The target is a DUF4176 domain-containing protein from Enterococcus faecalis.

Target sequence: MVKKQVVLTVPQFKRFMGFVDTIFTEIYPIGTIVELDEELLTEDVKVLFTTDELGLFVSVQGRKLTIPETQMMIDYVGTLWPFGLQAEVEPIYFNSVMVKRVISEGPTNAYEEKFTFEVLRKQLVQDEKYSCTYV

The binder is a 93-residue minibinder with three helices and one short strand.

Starting design: EEELEDKAEKIDKLLEKLDGDDDDEDSDKTIVIDLEPNNKGLLFFFVADAFLEDINENFPSVKKKLKDNKEEISAAIKKLRKQMKKWFKEEGL

Every structure and outcome below is a structure prediction model's view of the interface; none was measured in a laboratory.

The starting design lay across a greasy helix of the target, running roughly from V10 to F24, and the strand beside it, Q5 to L8. In the binder's helix 1, L18 packed among target residues L8, F16 and F19, while K17 formed a salt bridge with target E128. The binder's strand paired with the target's: I31 and I33 made backbone hydrogen bonds to L8 and V6. Helix 2 supplied L43, F44, F46, V47 and F51, mostly against target F16, F19, V20 and F24. Helix 3 added F59 near target F117, I73 and I77 on F24, and R81, which formed a salt bridge with D21. This design was the first incumbent, the one each substitution had to beat.

## Step 1: F46Y/F59L

This pair came out behind in the prediction, and the incumbent stayed. Binder F46, in helix 2, had packed on target F24; F59, early in helix 3, had packed on F117 and K122. The model could not place the variant with confidence, so its new contacts cannot be read. One likely reason is that tyrosine brought a polar hydroxyl to a greasy contact, though the two changes were not separated.

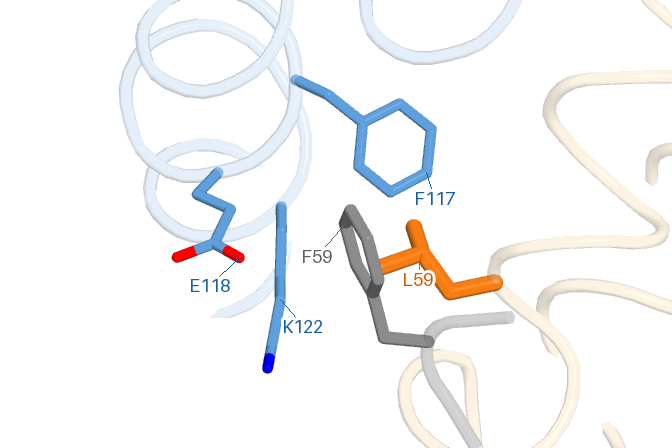
Close-up of F59L, with the old side chain in gray, the new one in orange and target residues F117, E118 and K122 in blue. In every panel, a dashed line is a polar contact in that particular model; the text follows the consensus of the predictions, so the two can differ.

## Step 2: E36N/F44L

The double substitution was expected to reduce affinity by a wide margin, so the incumbent was kept. E36, in the loop after the binder's strand, had only grazed target K4. F44, in helix 2, had packed on target V6 and F16. No reliable placement emerged for either new residue. Leucine is smaller than phenylalanine and has no ring, which may have left the contact with V6 and F16 underfilled.

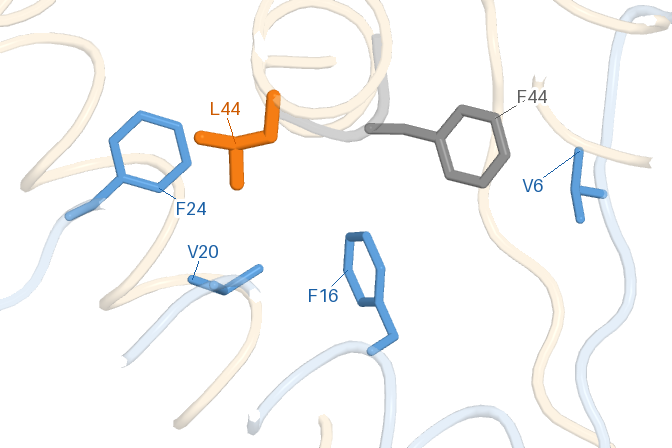
F44L laid onto the earlier design's pose, with target residues V6, F16, V20 and F24.

## Step 3: I31V/I33V

Here the prediction barely moved: the variant was level with the incumbent, which stayed. Both residues sit in the binder's strand. V31 kept its backbone hydrogen bond to target L8 and its packing on F13. V33 kept its backbone bond to V6 and its packing on L8, but lost F16. Valine is only slightly smaller than isoleucine and just as greasy, which probably explains the small effect.

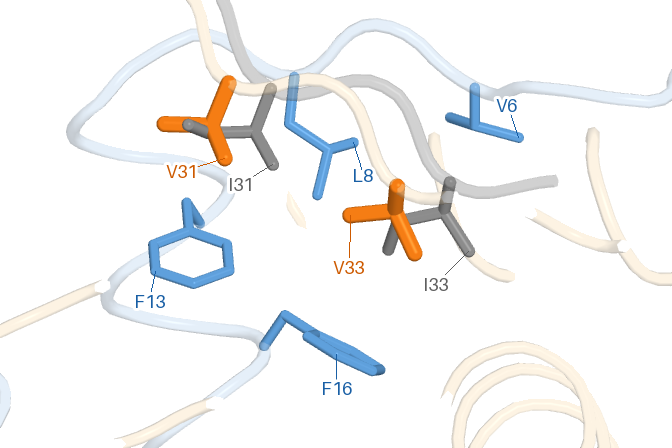
Close-up of I33V and I31V, with target residues V6, L8, F13 and F16.

## Step 4: G20D/F59Y

Predicted affinity fell sharply, and the incumbent held. G20, in the loop after helix 1, had lightly touched target R15; F59 was the helix 3 residue on target F117 and K122. The variant's pose was too uncertain to show what replaced those contacts. An aspartate near an arginine is favorable on charge alone, so charge does not explain the drop. Tyrosine's added hydroxyl may have suited the greasy F117 poorly, but the pair leaves this open.

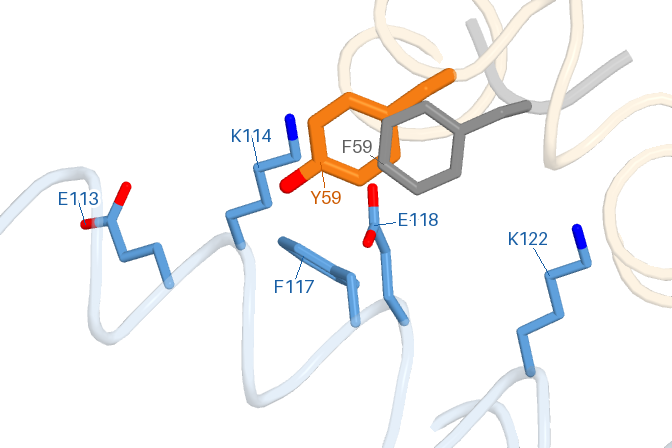
Close-up of F59Y, with target residues E113, K114, F117, E118 and K122.

## Step 5: K7E/F88L

This variant was predicted to bind about as well as the incumbent, which was not replaced. K7, in helix 1, had just brushed target V2, and F88, near the end of helix 3, had packed on target K14. Neither new residue held a steady contact with the target. Since losing both contacts cost so little, they probably contributed little in the first place.

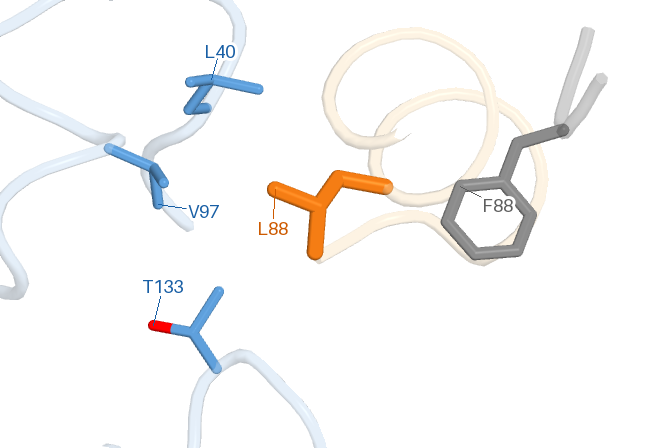
Close-up of F88L, the old binder laid onto the new pose, with target residues L40, V97 and T133.

## Step 6: K29A/I73N

The result was far behind the incumbent in the prediction, so nothing carried forward. K29, in the loop before the strand, had made slight contact with target L8, T9 and V10. I73, in helix 3, had packed on target F24. The variant could not be positioned confidently. Asparagine is polar and a poor partner for a phenylalanine ring, which may account for much of the loss, although K29A was changed alongside it.

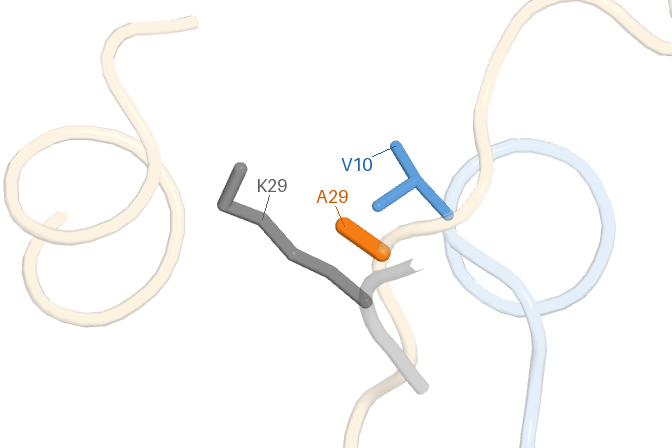
Close-up of K29A, with target residue V10.

## Step 7: N56G/L80R

Affinity was expected to drop heavily, and the incumbent remained. N56, in the loop before helix 3, had formed a hydrogen bond to target K122. L80, in helix 3, had packed on target F13 and M17. The variant's new contacts were left unresolved. Glycine has no side chain with which to keep that hydrogen bond, and arginine put a charge against two greasy residues; either could have hurt.

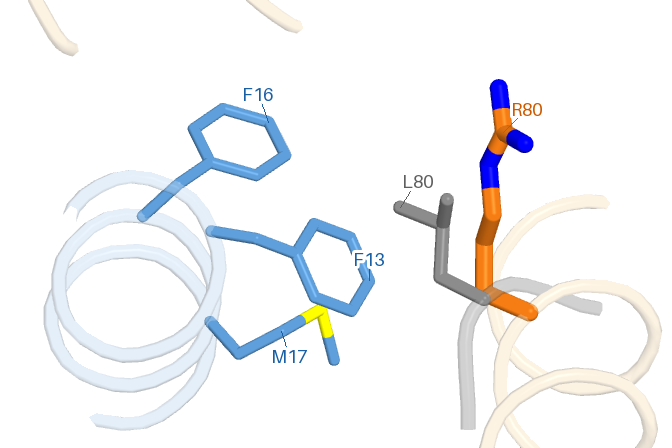
L80R laid onto the earlier design's pose, with target residues F13, F16 and M17.

## Step 8: L35Q/F59R

By a large margin, this pair came out behind, leaving the incumbent in place. L35, at the end of the binder's strand, had packed on target K3, K4, Q5 and V6 and made a backbone hydrogen bond with K4. F59 had packed on F117 and K122. The new arrangement was uncertain. Arginine at 59 would sit near target K122, also positive, so repulsion is a plausible part of the cost.

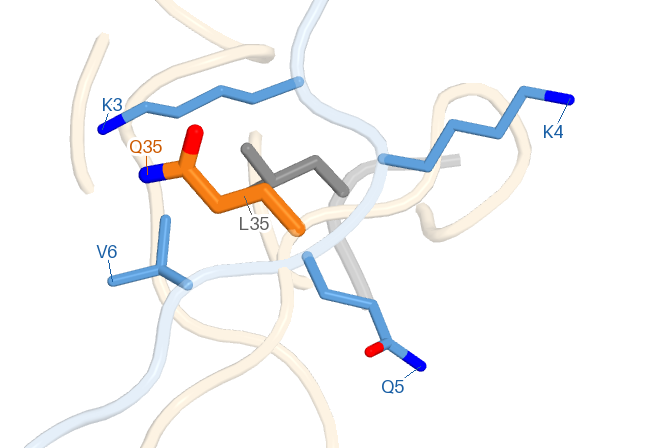
L35Q laid onto the earlier design's pose, with target residues K3, K4, Q5 and V6.

## Step 9: L43I/R81V

The variant fell behind in the prediction and was set aside. This time the contacts were readable. In helix 2, I43 kept target F24 and added V20. In helix 3, R81 had held a salt bridge with target D21 and hydrogen bonds to T25 and Y134; V81 only skimmed M17. Valine can form neither a salt bridge nor a side-chain hydrogen bond, so the change at 81 is the likelier cause.

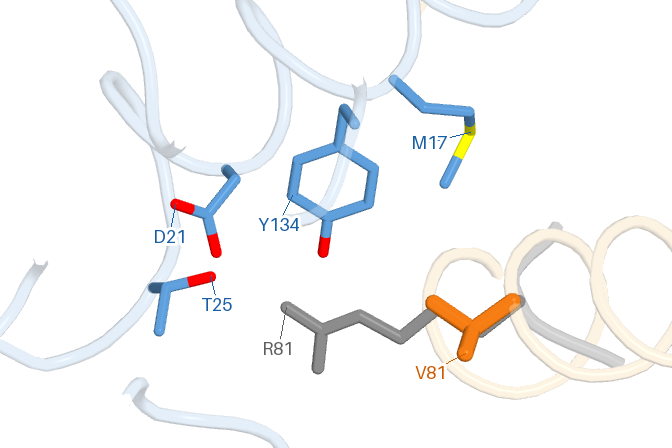
Close-up of R81V, with target residues M17, D21, T25 and Y134.

## Step 10: A50Q/R81V

Now the predicted loss was large, and the incumbent stood. A50, in helix 2, had lightly touched target I23 and V125; R81 was again the residue bonded to D21, T25 and Y134. The model gave no dependable placement. Glutamine is bulkier and more polar than alanine, which may have added to the loss of arginine's charge, but the pair does not divide the blame.

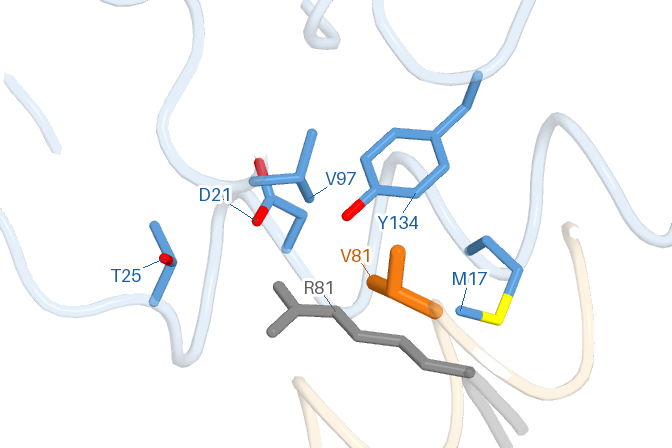
Close-up of R81V, with target residues M17, D21, T25, V97 and Y134.

## Step 11: F44L/F46Y

Both substitutions fell in helix 2, and together they were expected to reduce affinity greatly; the incumbent was unchanged. F44 had packed on target V6 and F16, and F46 on F24. No trustworthy pose showed what took their place. The pair made one greasy side chain smaller and another more polar, and either change could weaken packing against this surface.

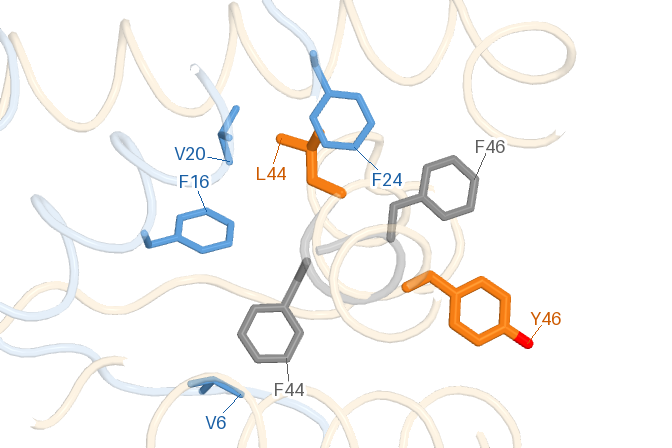
F44L and F46Y laid onto the earlier design's pose, with target residues V6, F16, V20 and F24.

## Step 12: L15E/A50W

This variant also came out behind in the prediction, and the incumbent continued. L15, in helix 1, had lightly touched target K3, V6, L8 and Q12, while A50, in helix 2, had grazed I23 and V125. Where the new side chains went was unclear. Glutamate's charge may have been unwelcome near V6 and L8, and tryptophan is far larger than alanine; the test cannot tell these apart.

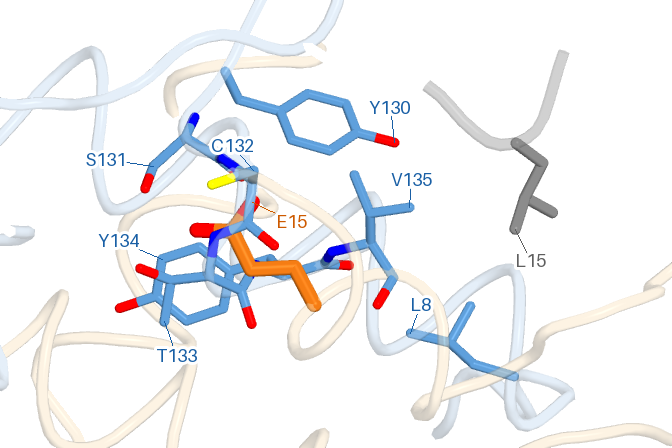
L15E laid onto the earlier design's pose, with target residues L8, Y130, S131, C132, T133, Y134 and V135.

## Step 13: L18F/L35Q

Predicted affinity dropped steeply, so the incumbent was retained. L18, in helix 1, had packed on target L8, Q12, R15, F16 and F19, and its backbone had bonded to R15. L35 had packed along K3 to V6. The variant's contacts could not be established. Glutamine is more polar than leucine, a likely handicap beside V6, while phenylalanine's extra bulk may not have fitted at 18.

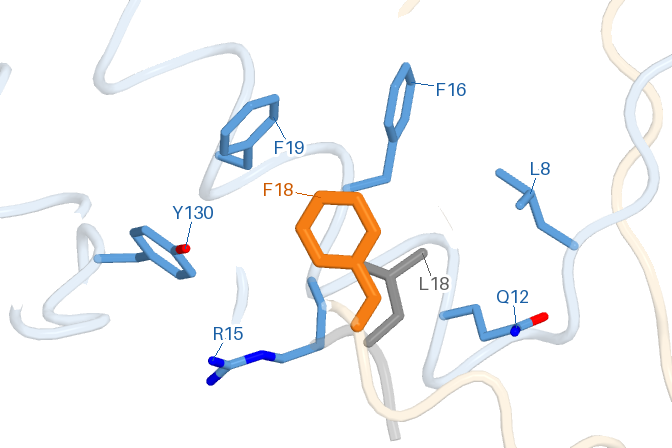
Close-up of L18F, with target residues L8, Q12, R15, F16, F19 and Y130.

## Step 14: L43V/F51M

The pair came out far ahead in the prediction and became the new incumbent. Both positions are in helix 2. V43 packed on target V20 where L43 had packed on F24. M51 kept target F19, lost V125 and gained E128. Elsewhere, L15 picked up V6 and L80 picked up F16, while L14 lost F16 and R81 lost its hydrogen bond to Y134. The smaller valine and the flexible, ringless methionine may have let the helix settle better, but the contacts do not show which mattered more.

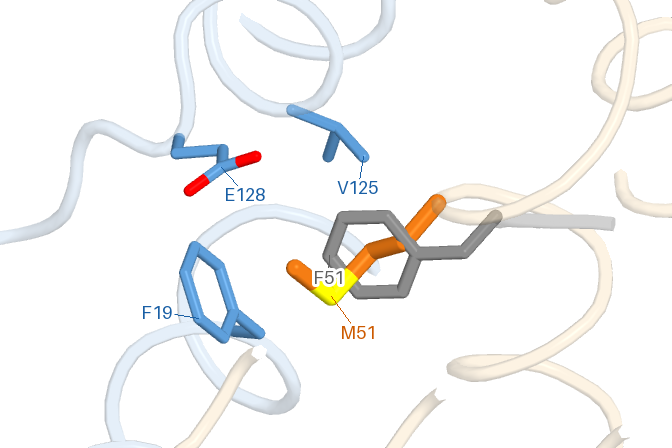
Close-up of F51M, with target residues F19, V125 and E128.

## Step 15: D34Q/I55S

Measured against the new incumbent, this variant was expected to bind much more weakly, and it was dropped. D34, in the strand, had formed a hydrogen bond to target Q5; I55, in the loop before helix 3, had packed on K122. The replacements had no confident placement. Glutamine can still hydrogen-bond but lacks aspartate's negative charge, which may matter near target K3 and K4. Serine also offers less greasy surface than isoleucine.

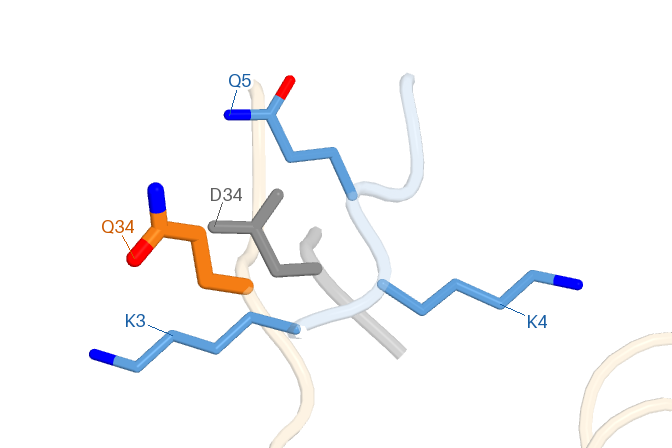
Close-up of D34Q, with target residues K3, K4 and Q5.

## Step 16: I31T/I73V

This pair was expected to enhance affinity and took over as the incumbent. In the strand, T31 kept the backbone hydrogen bond to target L8 and the packing on F13. In helix 3, V73 still packed on F24. Binder T30 gained target T9, and M51 regained V125. Threonine and valine are similar in size to isoleucine, which probably let the old contacts survive; the gain itself cannot be assigned to either one.

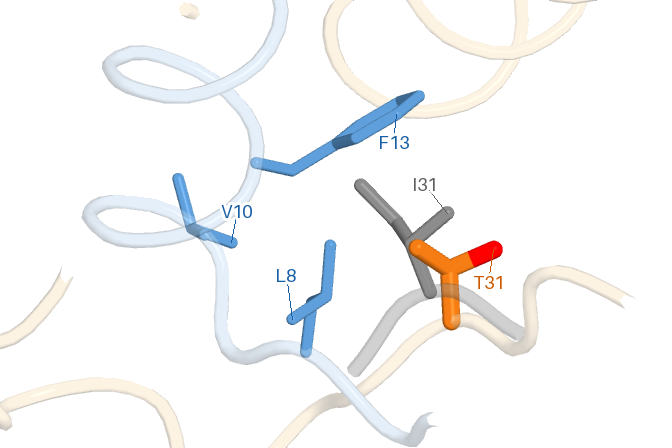
Close-up of I31T, with target residues L8, V10 and F13.

## Step 17: D19N/F88D

The prediction put this variant far behind, and the incumbent stayed. N19, in the loop after helix 1, kept its hydrogen bond to target Q12. At the end of helix 3, D88 exchanged packing on V10 and K14 for a salt bridge with K14. The damage appeared elsewhere: D23 lost both P11 and its salt bridge with R15, and V43 lost V20. The contacts do not say which substitution caused this.

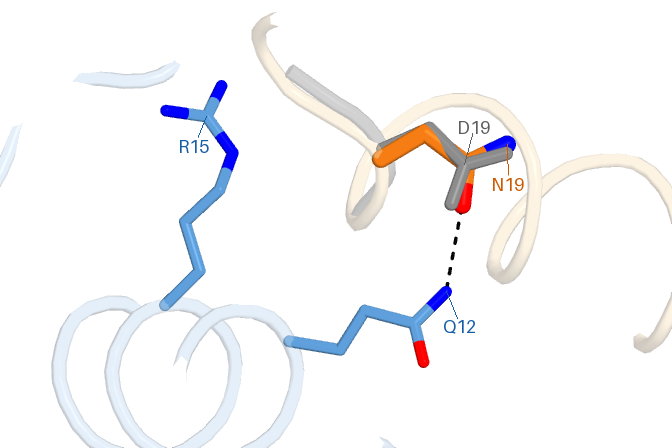
Close-up of D19N, with target residues Q12 and R15.

## Step 18: N38I/F59L

The variant came out behind in the prediction, and the incumbent was kept. Residue 38, in the loop before helix 2, had no steady target contact before or after. L59 still packed on target F117. F46 gained I23 and F88 gained Y134, but T30 lost T9, L35 lost Q5 and V43 lost V20. Leucine's missing ring may have weakened the contact with F117, though N38I was changed too.

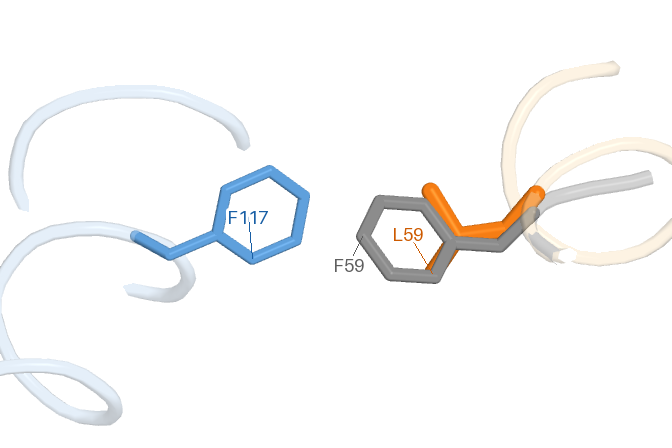
Close-up of F59L, with target residue F117.

## The final design

The overall best was the design from step 16, carrying I31T, L43V, F51M and I73V. It was predicted to be far better than the start, with a confident interface.

Final design: EEELEDKAEKIDKLLEKLDGDDDDEDSDKTTVIDLEPNNKGLVFFFVADAMLEDINENFPSVKKKLKDNKEEVSAAIKKLRKQMKKWFKEEGL

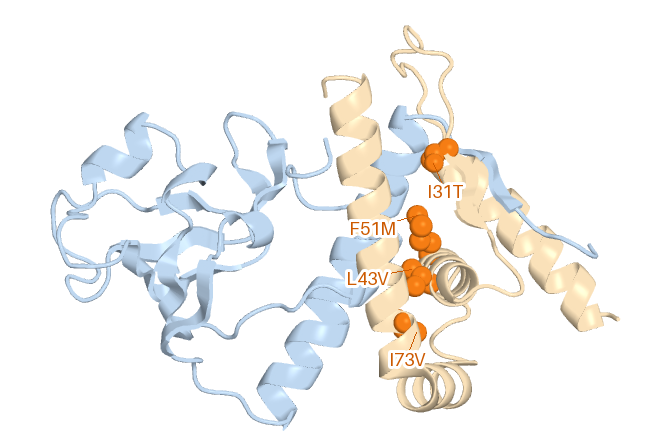
The whole final complex, with the target in pale blue, the binder in pale orange and the side chains that differ from the start as orange spheres.

## What this target wants from a binder

The predictions favor a binder that covers the target's greasy helix, especially F13, F16, V20 and F24, and pairs with its strand at V6 and L8. At binder positions 31 and 33, modest branched side chains sufficed, and backbone pairing survived every change that was tried.

Helix 2 carried much of the packing. Phenylalanine at 44 and 46 looks worth keeping, since every variant that altered them fell behind, though always in company. Valine at 43 and methionine at 51 were favored together. Alanine at 50 is the cautious choice: glutamine and tryptophan both appeared in losing pairs.

In helix 3, the predictions favor phenylalanine at 59, a greasy residue at 73 and 80, and arginine at 81, near target D21 and T25. Leucine at 35 also deserves protection, as both pairs containing L35Q lost heavily. Position 88 tolerated leucine in one pair, but aspartate appeared in a heavy loss despite gaining a salt bridge.

Charged partners belong at the rim: K17 with target E128, and D23 with R15. The main things to avoid are polar or charged side chains facing the greasy helix, and giving up established polar contacts for a greasy residue. Because all substitutions came in pairs, each of these lessons is a lead to test singly, not a settled rule.